# Redesigning a minibinder for a dioxygenase beta subunit

The target was the aromatic-ring-hydroxylating dioxygenase subunit beta from Betaproteobacteria.

Target sequence: MDDVKLQLEVQNLYSDYVFCVDNTKFEKWRGFFTDDCVYRIVSRENFDAQNPMSTLKLEGQAMMIDRVHGMNDTIMHVPYYQRHIVSPPRIHRVENNMIHAEANYVVVRSRDDTFSEVFNTGRYLDVLVKAGETLKIKERVCVFDGDLVPNSIVYPL

Starting minibinder: GDETFEVERRERDPEGEEILLAVSFTRPDDRTYKEPPEYPKGWLYSHVAVQIFLVVDGKKRFLQTVERYVDRDLPPEEAVQEVVDEVRESLGLN

Predicted starting complex, target first:
Amino acid sequence: MDDVKLQLEVQNLYSDYVFCVDNTKFEKWRGFFTDDCVYRIVSRENFDAQNPMSTLKLEGQAMMIDRVHGMNDTIMHVPYYQRHIVSPPRIHRVENNMIHAEANYVVVRSRDDTFSEVFNTGRYLDVLVKAGETLKIKERVCVFDGDLVPNSIVYPL
Amino acid sequence: GDETFEVERRERDPEGEEILLAVSFTRPDDRTYKEPPEYPKGWLYSHVAVQIFLVVDGKKRFLQTVERYVDRDLPPEEAVQEVVDEVRESLGLN
């Protein structure tokens, strides 16, 4: 595979992903993942210590589907906007049709009664696979910086 | 309506500090949930959330929330215990 082409494909995947999440297109969001996917949110401290405790763990499309239902049917919706900023990806290796990639992320949250604020920062540790002409996420681990976690991470990182 | 309940569990960490686990269970009711057209079966899982607090001198310090989706057919007490056991193991409380 051409390295330049692969780099662009991964970058386009990340751009399309955060566009969907930031526009609350959560059915499309789960479509970026394989049927047997893993999506985890974990603190940097727990990740570095190899502690299996994660803030959120979704395994497979069935859990993704139920999470999307929960997000869409949350009783208390306070209007706000979020915005992801994602670095160019680093592709660490390609083996066995799996692309191991990493990118930094920053999520900014904006509400009517406050200035825009940094909500979460961290990195994606991804395993991507080719599905026909597109890339899908087989595994995404969101490793967030800092010790403090909001009581609720409602929308995906 | 949704089947919900909450429970608290008190533990001690290896250093002797008190840990409080505040657990919430939710099993969504199919009849209260608006089904999307592409779902043939409705909800497959129950949701368990564990809030973890360190308690020092009677004051709680929030550490982290752990959320899990568990088999909808597990009895609520078993679903809670399954997630609590995972949290306990991760905190070294076994």

Every structure and every verdict on binding here came from computed predictions, and none was measured.

## Glu38 to Asp, Lys41 to Leu, Ser90 to Ala

Glu38 to Asp, Lys41 to Leu and Ser90 to Ala together earned a call of better predicted binding. In a binder loop, Glu38 had sat near the target's similarly negative Glu27, whereas the shorter Asp formed a salt bridge with target Arg30. Neither residue at position 41 made a lasting contact. On the binder's helix, Ala90 did what Ser had done, resting against target Met53 and hydrogen bonding through its backbone to target Asn51.

The improved charge pairing may have helped, but this variant could not divide the credit. All three replacements were carried forward.

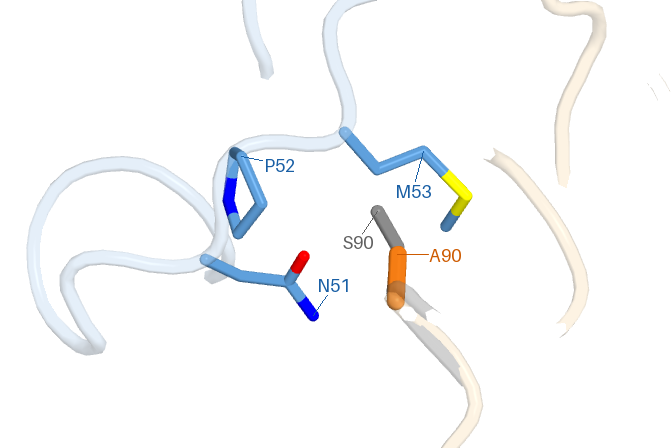
Ser90 to Ala, with the old side chain in gray, the new one in orange, and target Asn51, Pro52 and Met53 in blue. Throughout, dashed lines are the polar contacts of just the one model drawn; only those that persist from model to model count as bonds in the text.

## Tyr39 to Leu, Gln64 to Gly, Ala90 to Phe

Predicted affinity went down for the variant combining Tyr39 to Leu, Gln64 to Gly and Ala90 to Phe. In the loop, Leu39 still touched target Ile65 but no longer reached target Gln61. On the binder's fourth strand, Gly64 gave up the contact with target Met53. Phe90 lay against target Pro52 and Met53, but the backbone bond to target Asn51 was gone. Any of these losses could have mattered, and the variant was dropped.

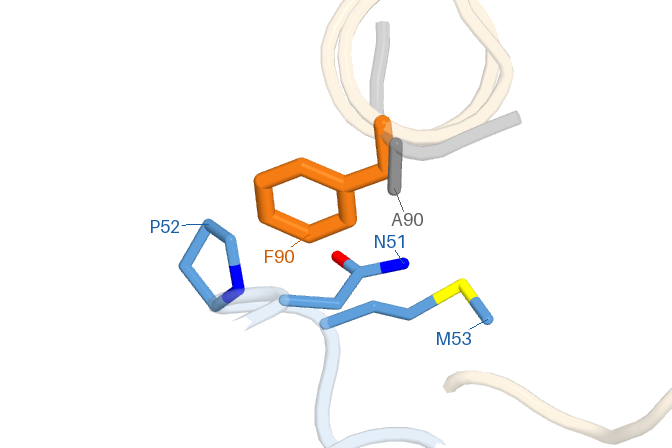
Ala90 to Phe beside target Asn51, Pro52 and Met53.

## Thr65 to Pro

Once Thr65 to Pro was in place, the binder was predicted to hold the target more tightly. On the fourth strand, Thr had hydrogen bonded to the backbone of target Asn151. Pro instead nestled against target Thr55, Val149 and Asn151. Binder Phe62 also regained a contact with that Asn, while binder Leu91 left target Met53.

Proline often disrupts strands, but here its compact ring seemed to suit the surface better than a hydroxyl did. It joined the best design so far.

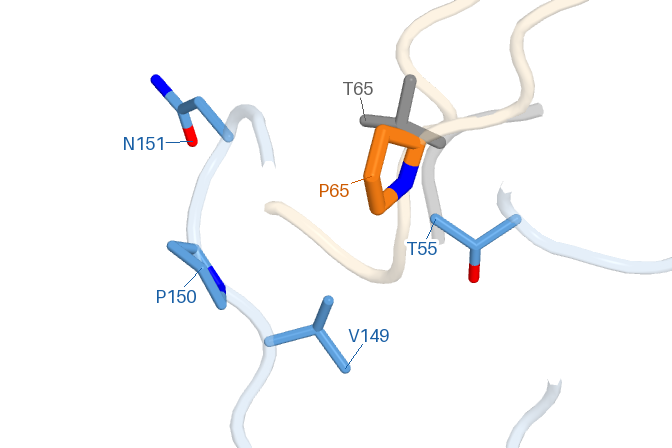
Thr65 to Pro among target Thr55, Val149, Pro150 and Asn151.

## Pro36 to Met, Arg68 to Ser

The short version for Pro36 to Met with Arg68 to Ser: weaker binding was expected. Loop position 36 exchanged target Ile65 for target His69. On the fourth strand, Arg68 had hydrogen bonded to target Ser54 and lain along target Lys57, despite their shared positive charge. Ser68 did neither, probably because it was too short. Both replacements were discarded.

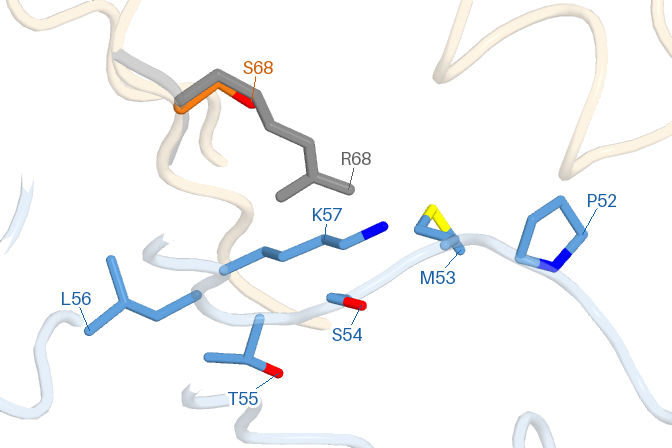
Arg68 to Ser next to the target stretch from Pro52 to Lys57.

## Thr32 to Lys, Gln81 to Arg, Ala90 to Ser

Honestly, the variant with Thr32 to Lys, Gln81 to Arg and Ala90 to Ser looked like a step backward in the predictions. Loop residue Lys32 found a salt bridge to target Asp73 where Thr had had no partner, and Ser90 added a hydrogen bond to target Asn51. Helix position 81 stayed out of the interface, while binder Tyr39 lost touch with target Ala62.

The contacts did not readily explain the decline, although new polar pairings must always repay the cost of shedding water. Nothing was kept.

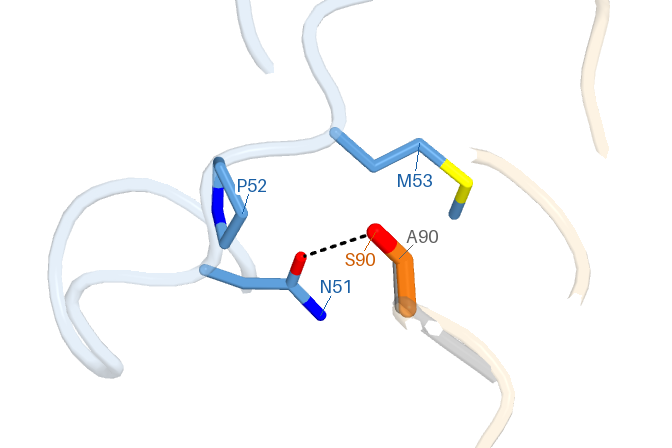
Ala90 to Ser with target Asn51, Pro52 and Met53.

## Pro65 to Tyr, Val87 to Phe

For Pro65 to Tyr with Val87 to Phe, the call was far worse predicted binding. Tyr65 still met target Thr55 and Asn151 but lost target Val149. On the helix, Phe87 only grazed target Met53, which Val had rested against. The binder shifted, and its Pro36 and Trp43 lost contacts with the target's helix. One or both aromatic rings were probably too bulky, and the pair was rejected.

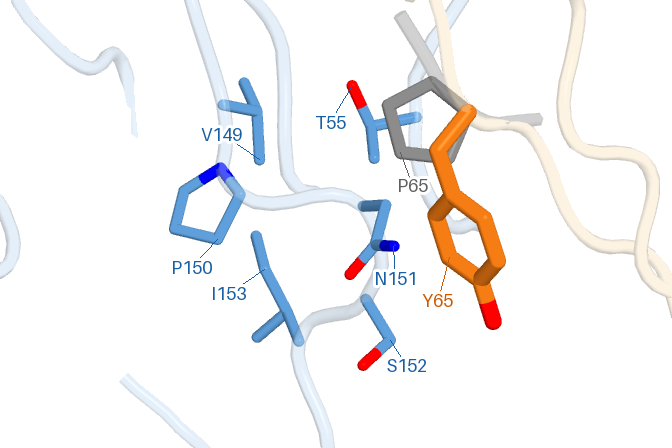
Pro65 to Tyr near target Thr55, Val149 and Asn151.

## Gly42 to Ser, Leu44 to Lys

Predicted affinity went up for the variant with Gly42 to Ser and Leu44 to Lys. Gly42 had offered no stable contact, but Ser touched target Ala62 and hydrogen bonded to target Asp66 through both backbone and side chain. Lys44 lost the backbone bond that Leu had made to that Asp and merely brushed target Ala62. In the same loop, binder Tyr39 moved from target Ala62 and Ile65 to target Glu27, His69 and Asn72.

A small hydroxyl is a natural partner for a carboxylate, though neither replacement was tested alone. Both were carried forward.

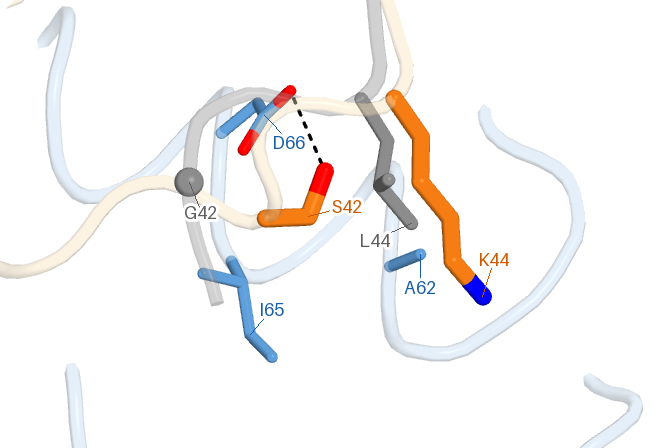
Gly42 to Ser and Leu44 to Lys by target Ala62, Ile65 and Asp66, with the old binder laid onto the new pose.

## Gln64 to Glu, Ala90 to Ser

With Gln64 to Glu and Ala90 to Ser in place, the modelled binder held the target more loosely. Glu64 preserved the hydrogen bond to target Asn46 and also touched target Met53. Ser90 added hydrogen bonds to target Asn51 and the backbone of target Met53. Farther off, binder Tyr39 lost target His69 and Asn72, and binder Leu41 lost target Asp66. That loop rearrangement may have outweighed the gains, and neither replacement was retained.

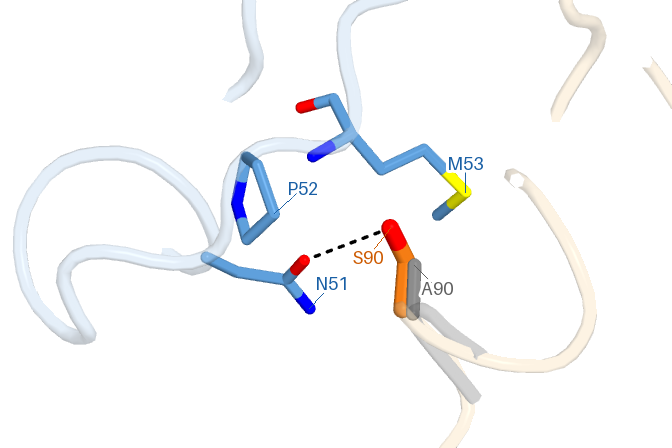
Ala90 to Ser alongside target Asn51, Pro52 and Met53.

## Glu35 to Asn, Gln51 to Arg

The short version for Glu35 to Asn with Gln51 to Arg: likely no change in predicted binding. Loop position 35 had no regular partner before or after. On the binder's third strand, Gln51 had only skimmed target Asn151, and Arg made no lasting contact. Little seemed to be at stake at either site, and the best design so far stood.

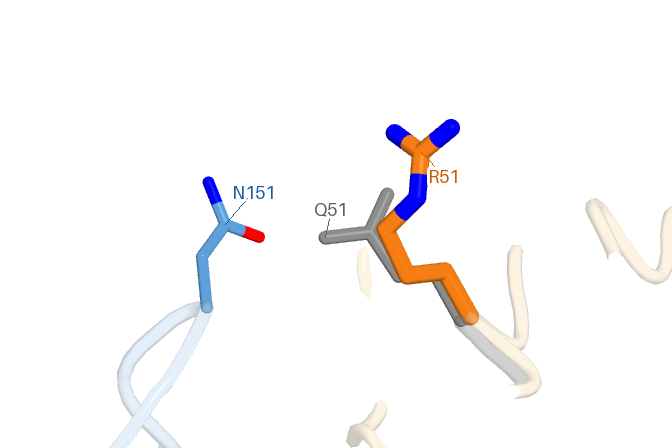
Binder Gln51 to Arg, shown with target Asn151.

## His47 to Gln

Honestly, His47 to Gln looked like a large step backward in predicted binding. On the third strand, His47 had just grazed target Arg67, and Gln lost even that, which hardly explained so large a drop. However, binder Tyr39 and Leu41 also lost contacts with the target's helix, so the histidine ring may have supported the binder's shape near the interface. His47 stayed.

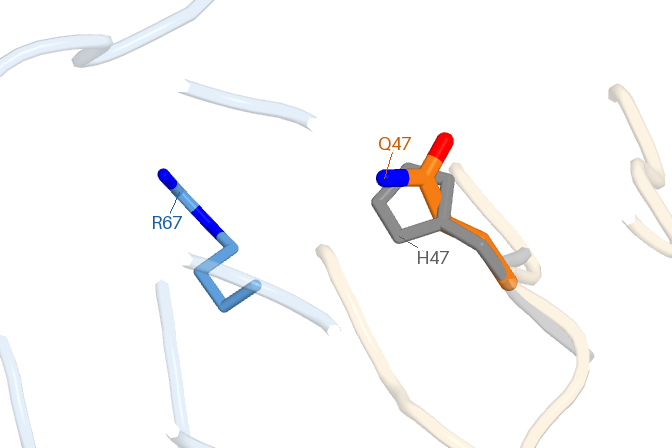
His47 to Gln, shown with target Arg67.

## Tyr45 to Val

The computed call on Tyr45 to Val was far worse binding. From the third strand, Tyr45 had covered Ala62 and Met63 on the target's helix. With Val, no reliable bound arrangement emerged, so there were no new contacts to inspect. A short, branched side chain presumably could not replace the broad ring on this nonpolar patch, and Tyr45 was retained.

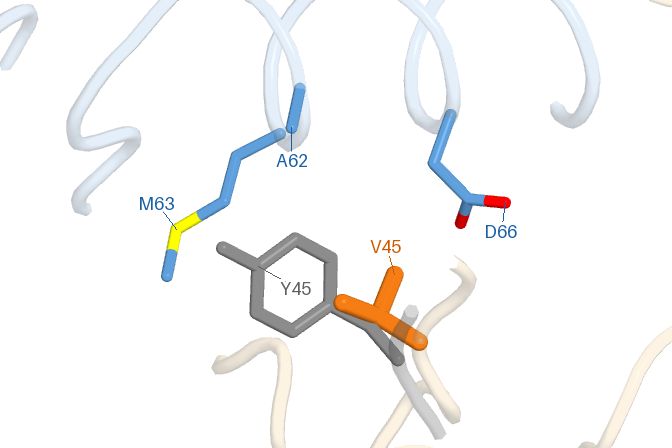
Tyr45 to Val opposite target Ala62, Met63 and Asp66.

## Pro40 to Leu, Tyr69 to Ser

Predicted affinity fell sharply for the variant with Pro40 to Leu and Tyr69 to Ser. Loop residue Pro40 had lightly touched target Glu27, Ile65 and His69, while Tyr69, on the fourth strand, had pressed against target Leu58, Met63, Asp66 and Arg67. The variant could not be placed on the target with confidence and was dropped. Losing the aromatic ring was a plausible cause, but so was loosening the loop by removing its proline.

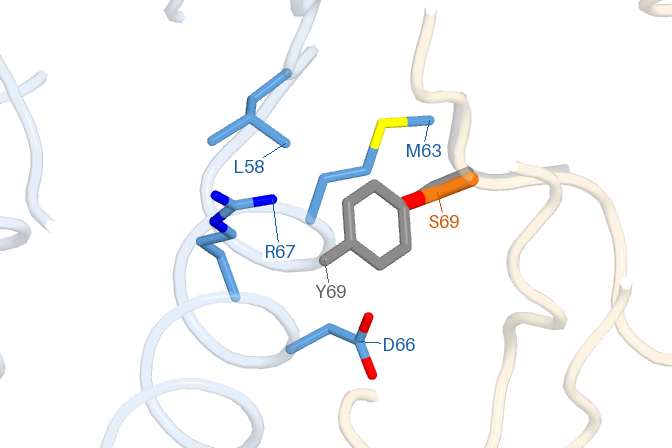
Tyr69 to Ser among target Leu58, Met63, Asp66 and Arg67.

## Ala90 to Lys

Once Ala90 to Lys was introduced, the binder was predicted to bind far more loosely. Lys still touched target Met53 and hydrogen bonded to target Asn51 and Pro52, but the bond from its own backbone disappeared. The binder shifted, and its Tyr39 and Leu41 lost contacts. As with Phe, a large side chain seemed to keep the helix from seating closely. Ala90 stayed.

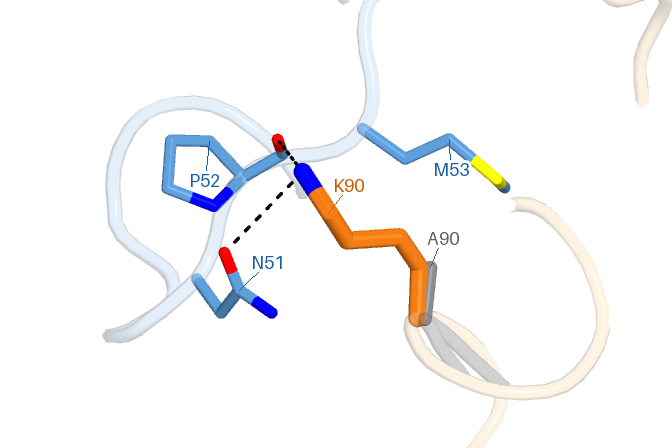
Ala90 to Lys against target Asn51, Pro52 and Met53.

## Arg68 to Ser

The short version for Arg68 to Ser on its own: worse predicted binding. The hydrogen bonds to target Ser54 and the contact with target Lys57 vanished again, and the binder's loop rearranged. With no accompanying replacement, the decline could be assigned to position 68. Arginine's reach and bonding apparently outweighed the repulsion from the nearby lysine, and it remained in the design.

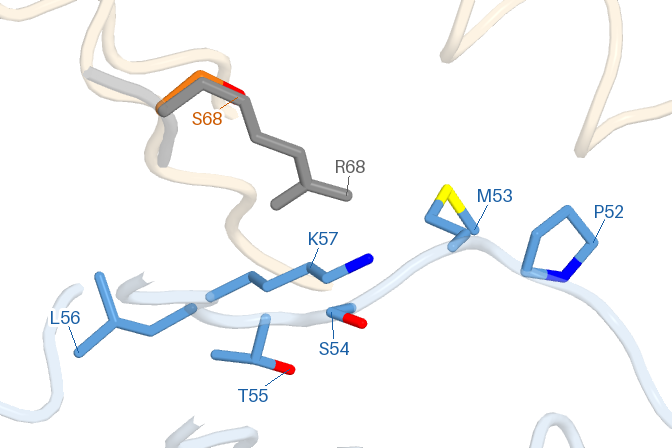
Arg68 to Ser near target Ser54 and Lys57.

## Tyr39 to Phe, Leu41 to Lys, Asn94 to Ser

Honestly, combining Tyr39 to Phe, Leu41 to Lys and Asn94 to Ser looked like a setback for modelled binding. Tyr39 had engaged target Glu27, Val68, His69 and Asn72, whereas Phe touched only target Ile65. Lys41 lost leucine's hold on target Asp66 and His69, and position 94 remained uninvolved. Binder Ser42 also let go of target Ala62 and Asp66.

The loop's arrangement may have depended on the tyrosine hydroxyl, the leucine or both. The variant was set aside.

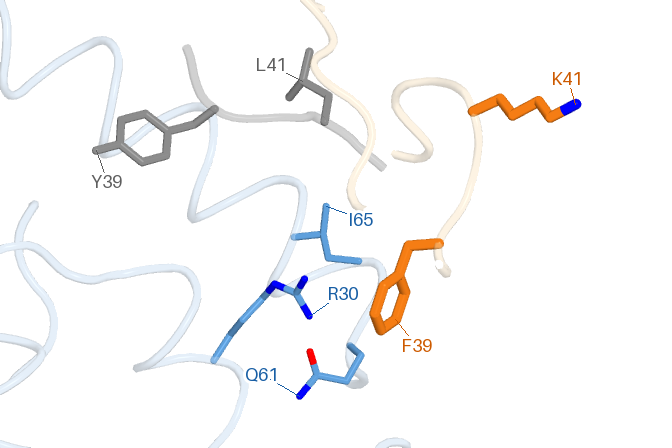
Tyr39 to Phe and Leu41 to Lys with target Arg30, Gln61 and Ile65, the old binder overlaid on the new pose.

## Lys44 to Glu, Gln51 to Ser, Arg68 to Met

For Lys44 to Glu, Gln51 to Ser and Arg68 to Met, the call was worse predicted binding. Glu44 made a backbone hydrogen bond to target Asp66, binder Ser51 had no partner, and binder Leu41 lost its contacts. Met68, though long and uncharged, engaged neither Ser54 nor Lys57 on the target. This suggested that length alone was insufficient there, although the other replacements may have contributed. None was kept.

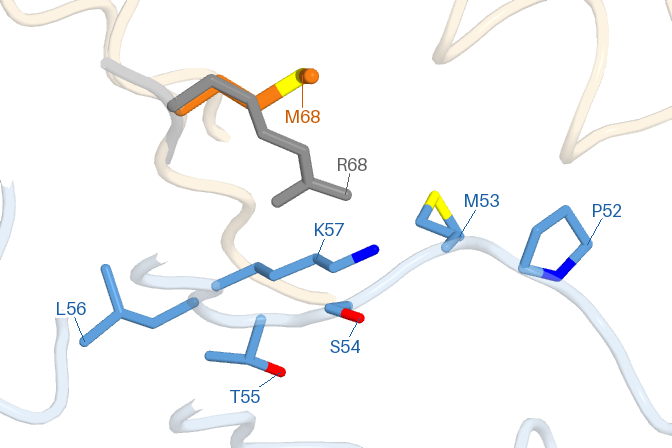
Arg68 to Met beside the target stretch from Pro52 to Lys57.

## Ala90 to Ser

Predicted affinity went down for the variant carrying only Ala90 to Ser. Both residues touched target Met53 and made the backbone bond to target Asn51, so the contacts did not explain the difference. A methyl group may simply suit the nonpolar methionine better than a hydroxyl does. Ala90 stayed, now supported by a direct comparison.

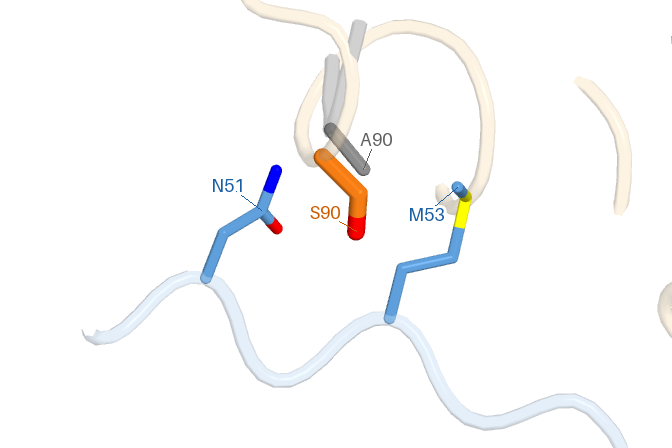
Ala90 to Ser with target Asn51 and Met53.

## The final design

The best design overall came from the Gly42 to Ser and Leu44 to Lys variant, which also carried Glu38 to Asp, Lys41 to Leu, Thr65 to Pro and Ser90 to Ala. Its predicted binding was far better than the starting design's, and its interface was modelled with confidence.

Final sequence: GDETFEVERRERDPEGEEILLAVSFTRPDDRTYKEPPDYPLSWKYSHVAVQIFLVVDGKKRFLQPVERYVDRDLPPEEAVQEVVDEVREALGLN

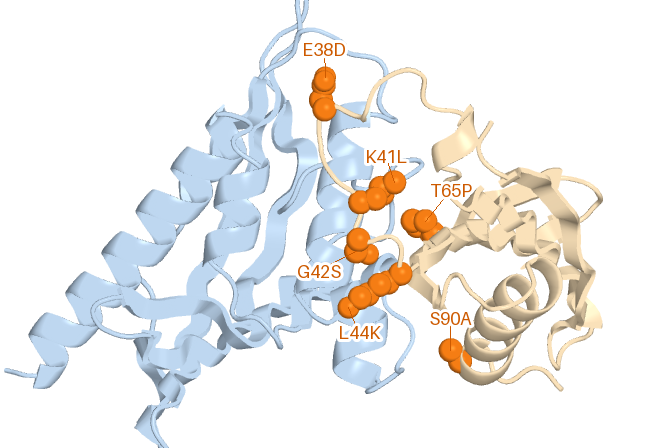
The final complex, with the target in pale blue, the binder in pale orange and side chains that differ from the start as orange spheres.

## What this target wants from a binder

The predictions favored a binder strand laid along the target's own. Binder Glu67 paired backbones with target Thr55 and formed a salt bridge with target Arg67, though it was never varied. Around it, the preferred residues were a compact Pro at 65 and a long, hydrogen-bonding Arg at 68.

Against the target's helix, the predictions favored aromatic rings at binder positions 45 and 69, both touching target Met63, with His47 retained nearby. The best loop combined Tyr39, a nonpolar Leu41 and a small Ser42 bonded to target Asp66, alongside Lys44. At binder position 90, facing target Met53, small and nonpolar Ala fared best.

The predictions argued against shrinking the interface tyrosines, putting Ser or a large residue at 90, and adding aromatic bulk at 65 and 87 together. Extra hydrogen bonds and salt bridges did not guarantee better computed binding, and a residue with almost no target contact, such as His47, was not necessarily safe to replace.